Interviewer: A lone tryptophan sits in a loop of our site on ribosomal protein S18-alanine N-acetyltransferase from Eubacterium. The target reads: MPENNMKIIIREMQPEDVSAVAALEAECFSEPWSEQAFLDALKQSEAMMMVAVGRGNNQMGYCGIYLSADEGEITNVAVRPDYRKQGIADAILTAVFSEAQKRGARTIYLEVRESNVPAQKLYEKHGFVSCGIRKNFYRKPTENAIVMSCDLTRRINE

The starting 65-residue minibinder reads: MDKLQKRFYRFVKKKVEHRVKDPEKQKKALKLAEEQVKEMFEENLHFGYAFAMFLLRLEKEGLIN

A model of the two together, with the target as the first chain:
Amino acid sequence: MPENNMKIIIREMQPEDVSAVAALEAECFSEPWSEQAFLDALKQSEAMMMVAVGRGNNQMGYCGIYLSADEGEITNVAVRPDYRKQGIADAILTAVFSEAQKRGARTIYLEVRESNVPAQKLYEKHGFVSCGIRKNFYRKPTENAIVMSCDLTRRINE
Amino acid sequence: MDKLQKRFYRFVKKKVEHRVKDPEKQKKALKLAEEQVKEMFEENLHFGYAFAMFLLRLEKEGLIN
Repeated sequence: MPENNMKIIIREMQPEDVSAVAALEAECFSEPWSEQAFLDALKQSEAMMMVAVGRGNNQMGYCGIYLSADEGEITNVAVRPDYRKQGIADAILTAVFSEAQKRGARTIYLEVRESNVPAQKLYEKHGFVSCGIRKNFYRKPTENAIVMSCDLTRRINE
Repeated sequence: MDKLQKRFYRFVKKKVEHRVKDPEKQKKALKLAEEQVKEMFEENLHFGYAFAMFLLRLEKEGLIN
């Protein structure tokens, strides 16, 4: 059970990753992005798409974020079910925050299902706080979204 | 506009000001940004998805590369 022996590489998503990313997206979300939508996003300089990979370039998860001036908006964070609770989402978020901050982001925002307490706790661990609600934002099933934000300037001093 | 609409508008406006330097193209892009804010909230679109759609629309309109 030495899960801490697993080597994790966080890197920018490449076109070759998109098939696996789209499959995970479809598994995790009721209204998933298509493969073409991911390919289109990879061509946009505003999009920063990161993947977590292990041995043999095996995809474990991904995170997408759009950047505009000093703000960022996370589109999705997903980890394959068989790799959950092993710190992979934490590693992805840490890398995304570091790179977003280098690109000038001071605040990052996201939406999360009101019922998704594990994700909310993960985001709180990383400095996110609730800052609003979008009523009936999610579908299948219908559910409110909690809007959360993280002030990256608080993280500079450890 | 409410607080969330203002946040999305700020997000798209800052990007337009960064990517679109020609004043005439910038005015057109900002008008499209206002339309995208309206659509995002009328159609209940995800924030990131609405932004991605906006960028594609700007490209199709010849306002960015």

What surrounds that tryptophan?

Designer: Besides Trp33, the target offers acidic side chains, aromatics such as Tyr66 and Phe137, and the basic Arg134. All structures and binding outcomes here are computed estimates, and none has been measured.

Interviewer: Take N44Y. The binder's loop residue Asn44 rests on target Phe137 and hydrogen-bonds to the backbone there and at Asn136.

Designer: Predicted affinity falls, and no reliable pose emerges. The ring may fit poorly where a small amide meets the backbone.

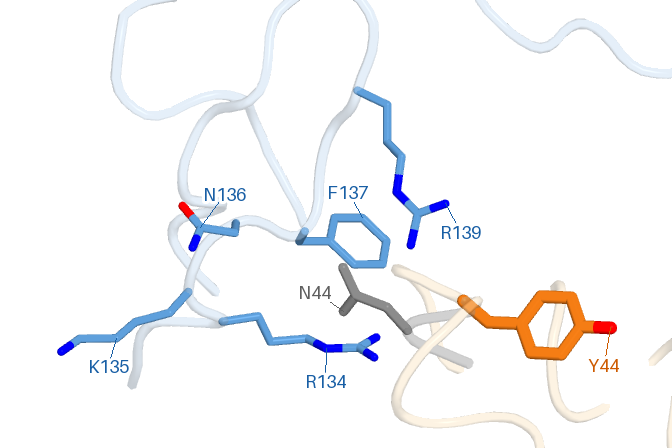
N44Y overlaid on the earlier pose near Asn136 and Phe137, with the old side chain gray, the new orange and target residues blue. Dashes in these pictures mark polar contacts in a single prediction; some don't hold up in repeat predictions, and the text doesn't count them.

Interviewer: What about M40Q+F47Y+L55H? Met40, in helix 2, grazes target Arg134. In helix 3, Phe47 meets target Glu73, and Leu55 meets target Gln44, Glu46 and Tyr66.

Designer: The set is computed to be unfavorable, with placement uncertain. Each swap adds polarity, but none can be singled out.

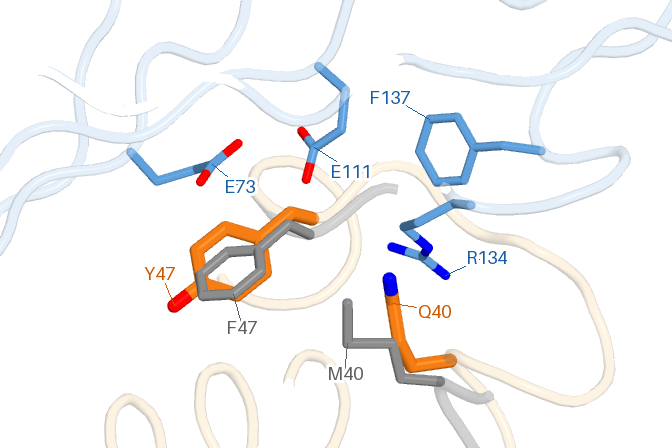
F47Y and M40Q with target Glu73, Glu111, Arg134 and Phe137.

Interviewer: And N44K, replacing the amide that bonds to the target backbone?

Designer: It is predicted to be tolerated, with no real change. Lysine only brushes target Arg134 through Phe137, so those hydrogen bonds may be dispensable. We keep asparagine.

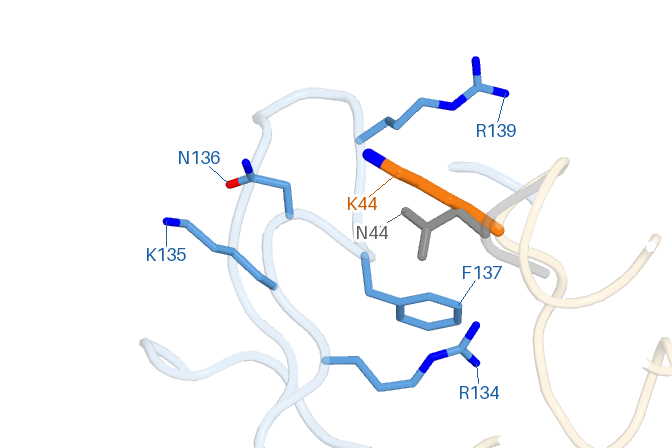
N44K beside target Arg134 through Phe137.

Interviewer: M40D puts an acid where methionine skims target Arg134.

Designer: Predicted affinity falls, with no dependable pose to show a salt bridge. Aspartate's poor fit in helices may contribute.

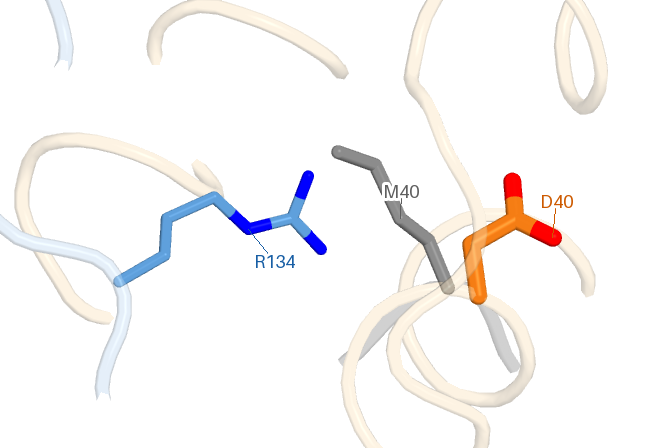
M40D near target Arg134.

Interviewer: In helix 1, Leu4 lies against target Arg134. How does L4Q fare?

Designer: It is computed to be favorable and becomes the working design. Gln4 keeps Arg134 and adds target Val147. Binder Lys3 gains a hydrogen bond to the target's Cys131 backbone, and binder Phe41 settles against Arg134. A polar tip may suit this charged neighborhood.

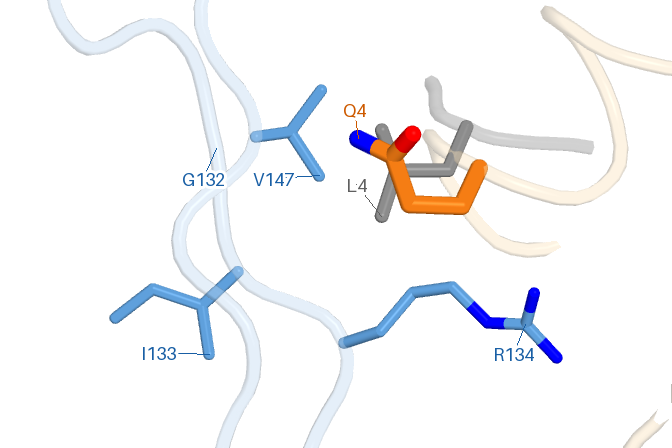
L4Q with target Arg134 and Val147.

Interviewer: F51M removes a helix 3 ring that leans on target Glu46 and Tyr66.

Designer: That is predicted to be severely damaging, and the binder has no convincing placement. Flexible methionine probably cannot replace a flat surface against Tyr66.

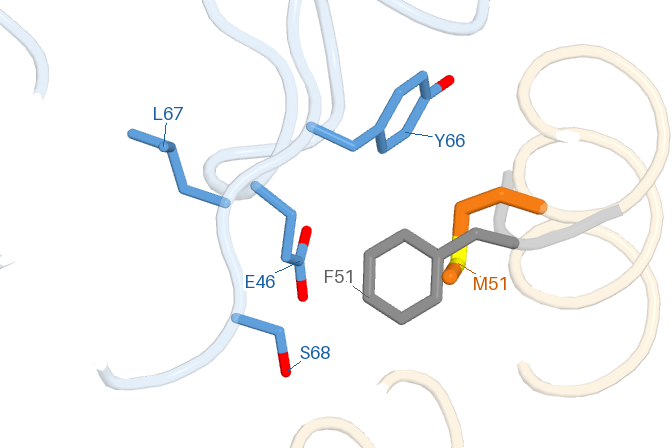
F51M with target Glu46 and Tyr66.

Interviewer: Now K15Q. Lys15, in helix 1, forms a salt bridge with target Glu46 and a backbone hydrogen bond with Ser68.

Designer: Predicted affinity rises, so Gln15 stays. It hydrogen-bonds to Glu46 and retains the Ser68 bond. Binder Arg19 already pairs with Glu46 at the start, so another positive charge may be unnecessary.

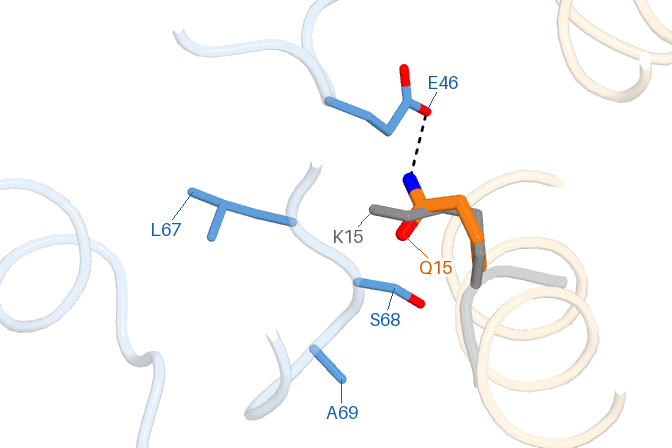
K15Q with target Glu46 and Ser68.

Interviewer: N44Q lengthens the amide that grips the target backbone at Asn136 and Phe137.

Designer: This is computed to be unfavorable. Glutamine still touches Phe137, but its backbone partners become Lys135 and Asn136. That shift doesn't clearly explain the loss.

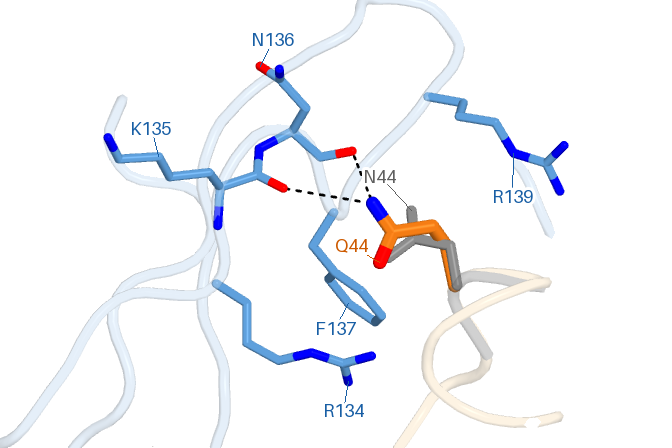
N44Q with target Lys135, Asn136 and Phe137.

Interviewer: Then A52K? Ala52, in helix 3, touches target Tyr66, and has a backbone hydrogen bond with target Gln44.

Designer: Predicted affinity falls sharply, leaving no trustworthy pose. The long side chain may be hard to accommodate in this particular design.

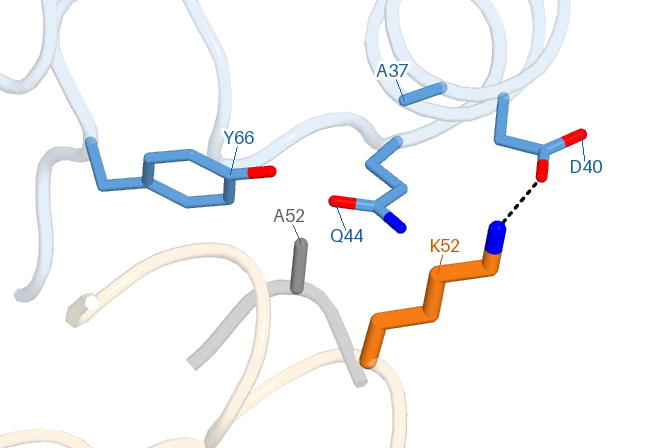
A52K with target Asp40, Gln44 and Tyr66.

Interviewer: Q4Y places a ring where glutamine meets target Arg134 and Val147.

Designer: On this working design, it is predicted to be highly damaging. The docking is too uncertain to show why.

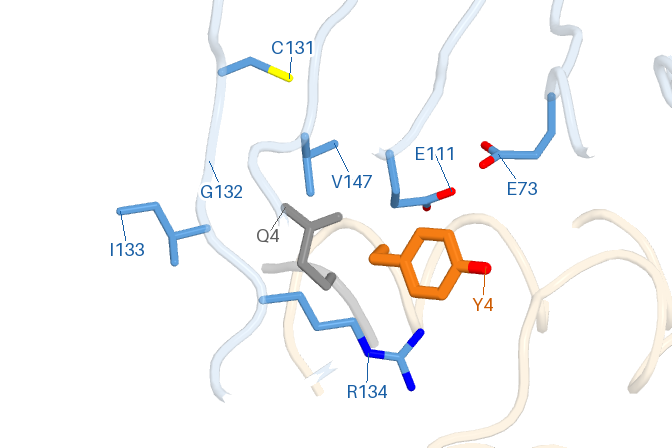
Q4Y with target Glu111, Arg134 and Val147.

Interviewer: Suppose we combine Q4Y+N44Q+A52K, changing the contacts at target Arg134, Phe137 and Tyr66 together.

Designer: The combination is computed to be strongly unfavorable, again without a settled pose. These swaps don't rescue one another here.

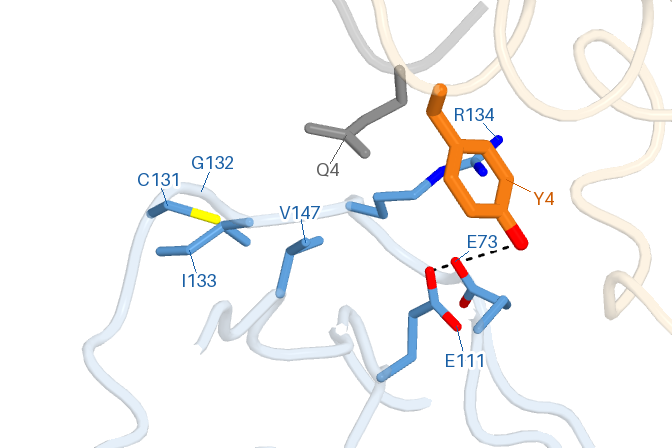
Q4Y from the combined design, near target Arg134 and Val147.

Interviewer: Consider R7Y+Y49R+F51Y. Arg7, in helix 1, forms salt bridges with target Glu73 and Glu111 and touches Tyr109. Tyr49 rests on target Trp33, and Phe51 on Glu46 and Tyr66.

Designer: Predicted affinity falls, and the binder shifts. Tyr7 bonds to the target backbone at Gly72 and Glu73, Arg49 finds no lasting partner, and Tyr51 hydrogen-bonds to Glu46. Binder Phe11 loses its backbone bond with Ser68. The missing salt bridges are a plausible cause, though the swaps aren't separated.

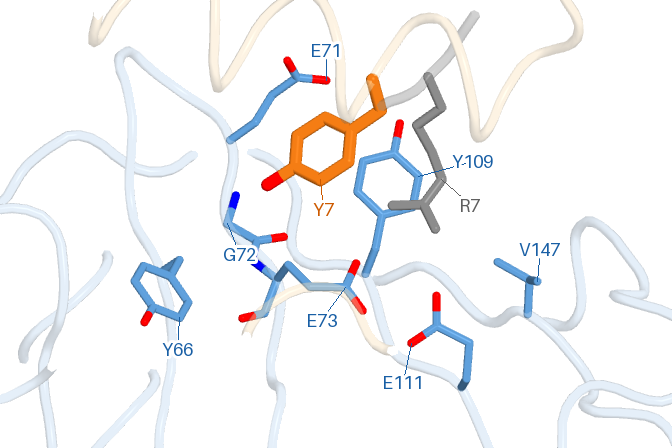
R7Y with target Glu71, Glu73, Tyr109 and Glu111.

Interviewer: R10K keeps the charge where helix 1 pairs with target Glu71. What happens?

Designer: It is predicted to be damaging. Lys10 preserves the salt bridge and binder Leu56 gains target Asp40, but binder Lys14 loses Glu71 and Gln4 loses Arg134. Arginine's broader head may hold the helix in better register.

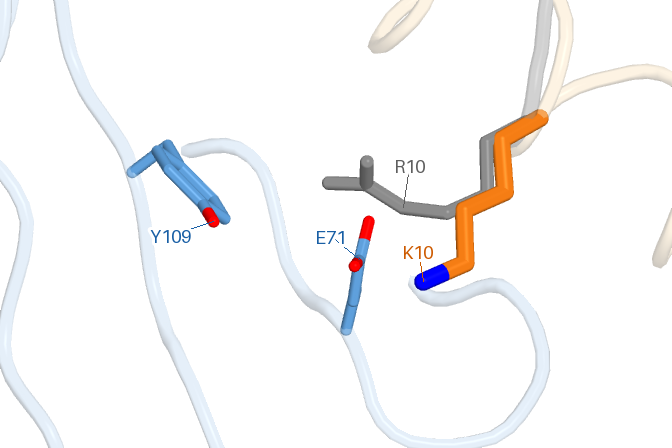
R10K with target Glu71 and Tyr109.

Interviewer: Q36K changes a helix 2 residue with no persistent target contact.

Designer: Predicted affinity falls steeply, and no credible pose remains. Contacts don't explain it; an effect on the binder's own fold is possible.

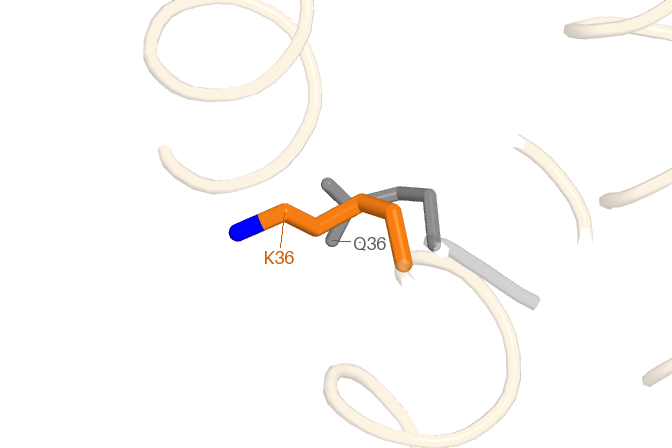
Q36K, with no target residue close enough to draw.

Interviewer: How about F11M+N44H+L55K? Phe11, in helix 1, spans target Tyr66 through Ser68 and Glu71 through Glu73. Asn44 meets target Phe137, and Leu55 meets target Gln44, Glu46 and Tyr66.

Designer: Together they are computed to be very unfavorable, with the placement unresolved. Losing hydrophobic packing around Tyr66 could be responsible, but the blame can't be divided.

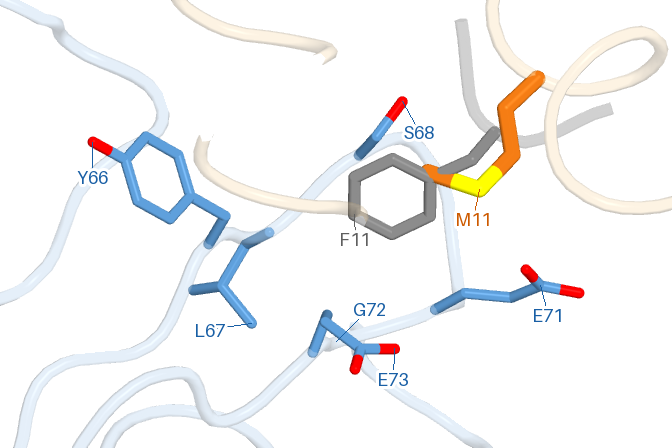
F11M with target Tyr66, Ser68 and Glu73.

Interviewer: Take Q4Y+V12S+N44Q. Gln4 touches target Arg134 and Val147, Val12 in helix 1 has no regular target partner, and Asn44 holds the Asn136 and Phe137 backbone.

Designer: This is predicted to be advantageous, and all three enter the working design. Tyr4 keeps those neighbors and hydrogen-bonds to target Glu111, while binder Gln44 bonds to the Asn136 backbone. Binder His46 gains target Tyr138, and Leu56 gains Asp40. Q4Y and N44Q each lose ground alone, so context seems to matter, although Ser12 makes no steady target contact.

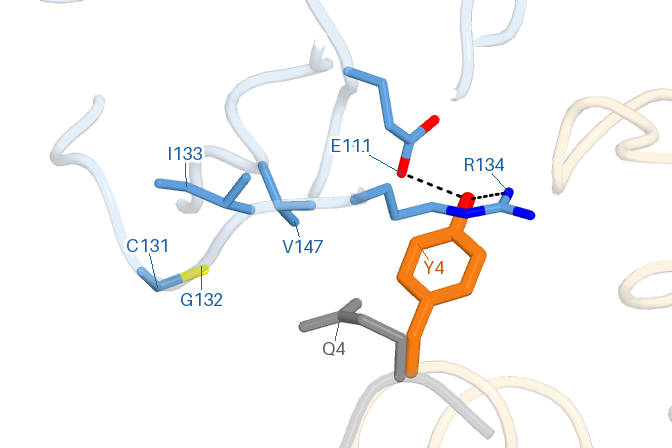
Q4Y with target Glu111, Arg134 and Val147.

Interviewer: And A52K on this background, where alanine still meets target Tyr66 and Gln44?

Designer: Predicted affinity rises, and we keep it. Lys52 forms a salt bridge with target Asp40 and lies along Trp33, Ala37 and Tyr66, a good match for a charged tip on a greasy stem. This design differs from the earlier Q4Y+N44Q+A52K only by V12S, so serine makes the difference in that setting, perhaps by adjusting how the binder's helices pack.

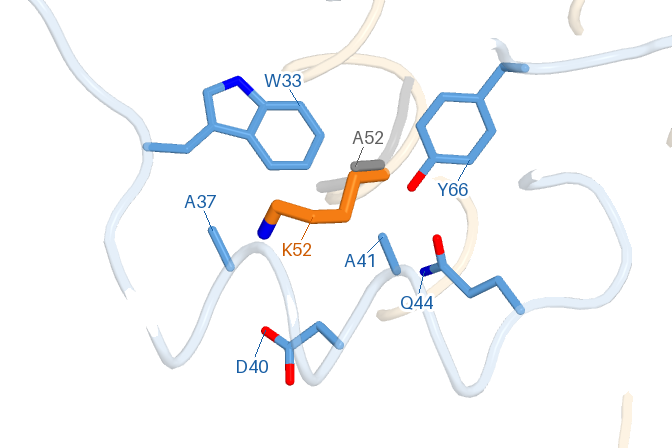
A52K with target Trp33, Ala37, Asp40 and Tyr66.

Interviewer: What of R10Y+Q44D+H46M? Arg10 pairs with target Glu71, binder Gln44 bonds to the Asn136 backbone, and loop residue His46 touches target Phe137 and Tyr138.

Designer: The trio is predicted to be heavily damaging, with no firm pose. Removing a positive charge and adding a negative one probably suits this acidic site poorly, though no swap is isolated.

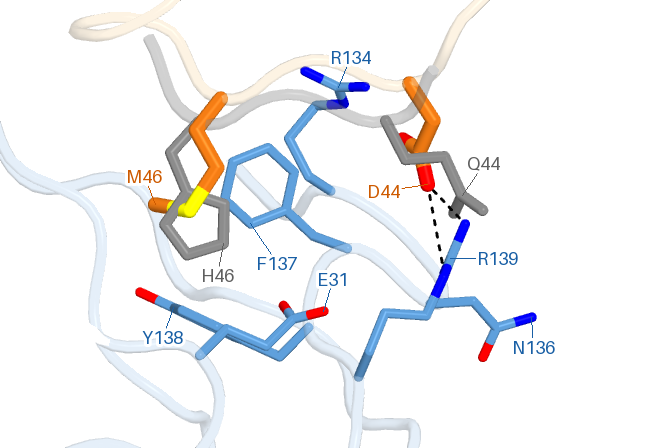
H46M and Q44D with target Asn136, Phe137 and Tyr138.

Interviewer: Which design comes out best overall?

Designer: The one carrying L4Y+V12S+K15Q+N44Q+A52K. Its modelled interface is confident, and its predicted binding is far better than the start's. It reads: MDKYQKRFYRFSKKQVEHRVKDPEKQKKALKLAEEQVKEMFEEQLHFGYAFKMFLLRLEKEGLIN

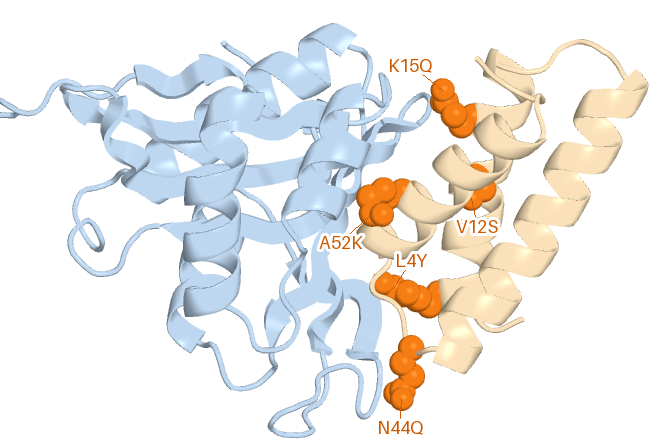
The final complex, with the target pale blue, the binder pale orange and side chains changed from the start as orange spheres.

Interviewer: So what does this target want from a binder?

Designer: The predictions favor positive charges along helix 1 facing the target's acids: Arg7 for Glu73 and Glu111, Arg10 for Glu71, Lys14 for Asp70 and Glu71, and Arg19 for Glu46, with neutral Gln15 alongside. They favor hydrophobic Phe11, Phe51 and Leu55 around target Tyr66, Phe47 on Glu73 and Tyr49 on Trp33, although only Phe51 is tested alone. In the loop, binder Gln44 and His46 meet the target's Asn136 to Tyr138 stretch.

Tyr4 and Lys52 extend the interface toward target Glu111 and Asp40, but appear in favored designs only alongside Ser12 and Gln44, so carry them as a set. The predictions argue against methionine at binder position 51, lysine at 10 or 36, aspartate at 40 and tyrosine at 44, and against assuming that a residue with no target contact is free to change.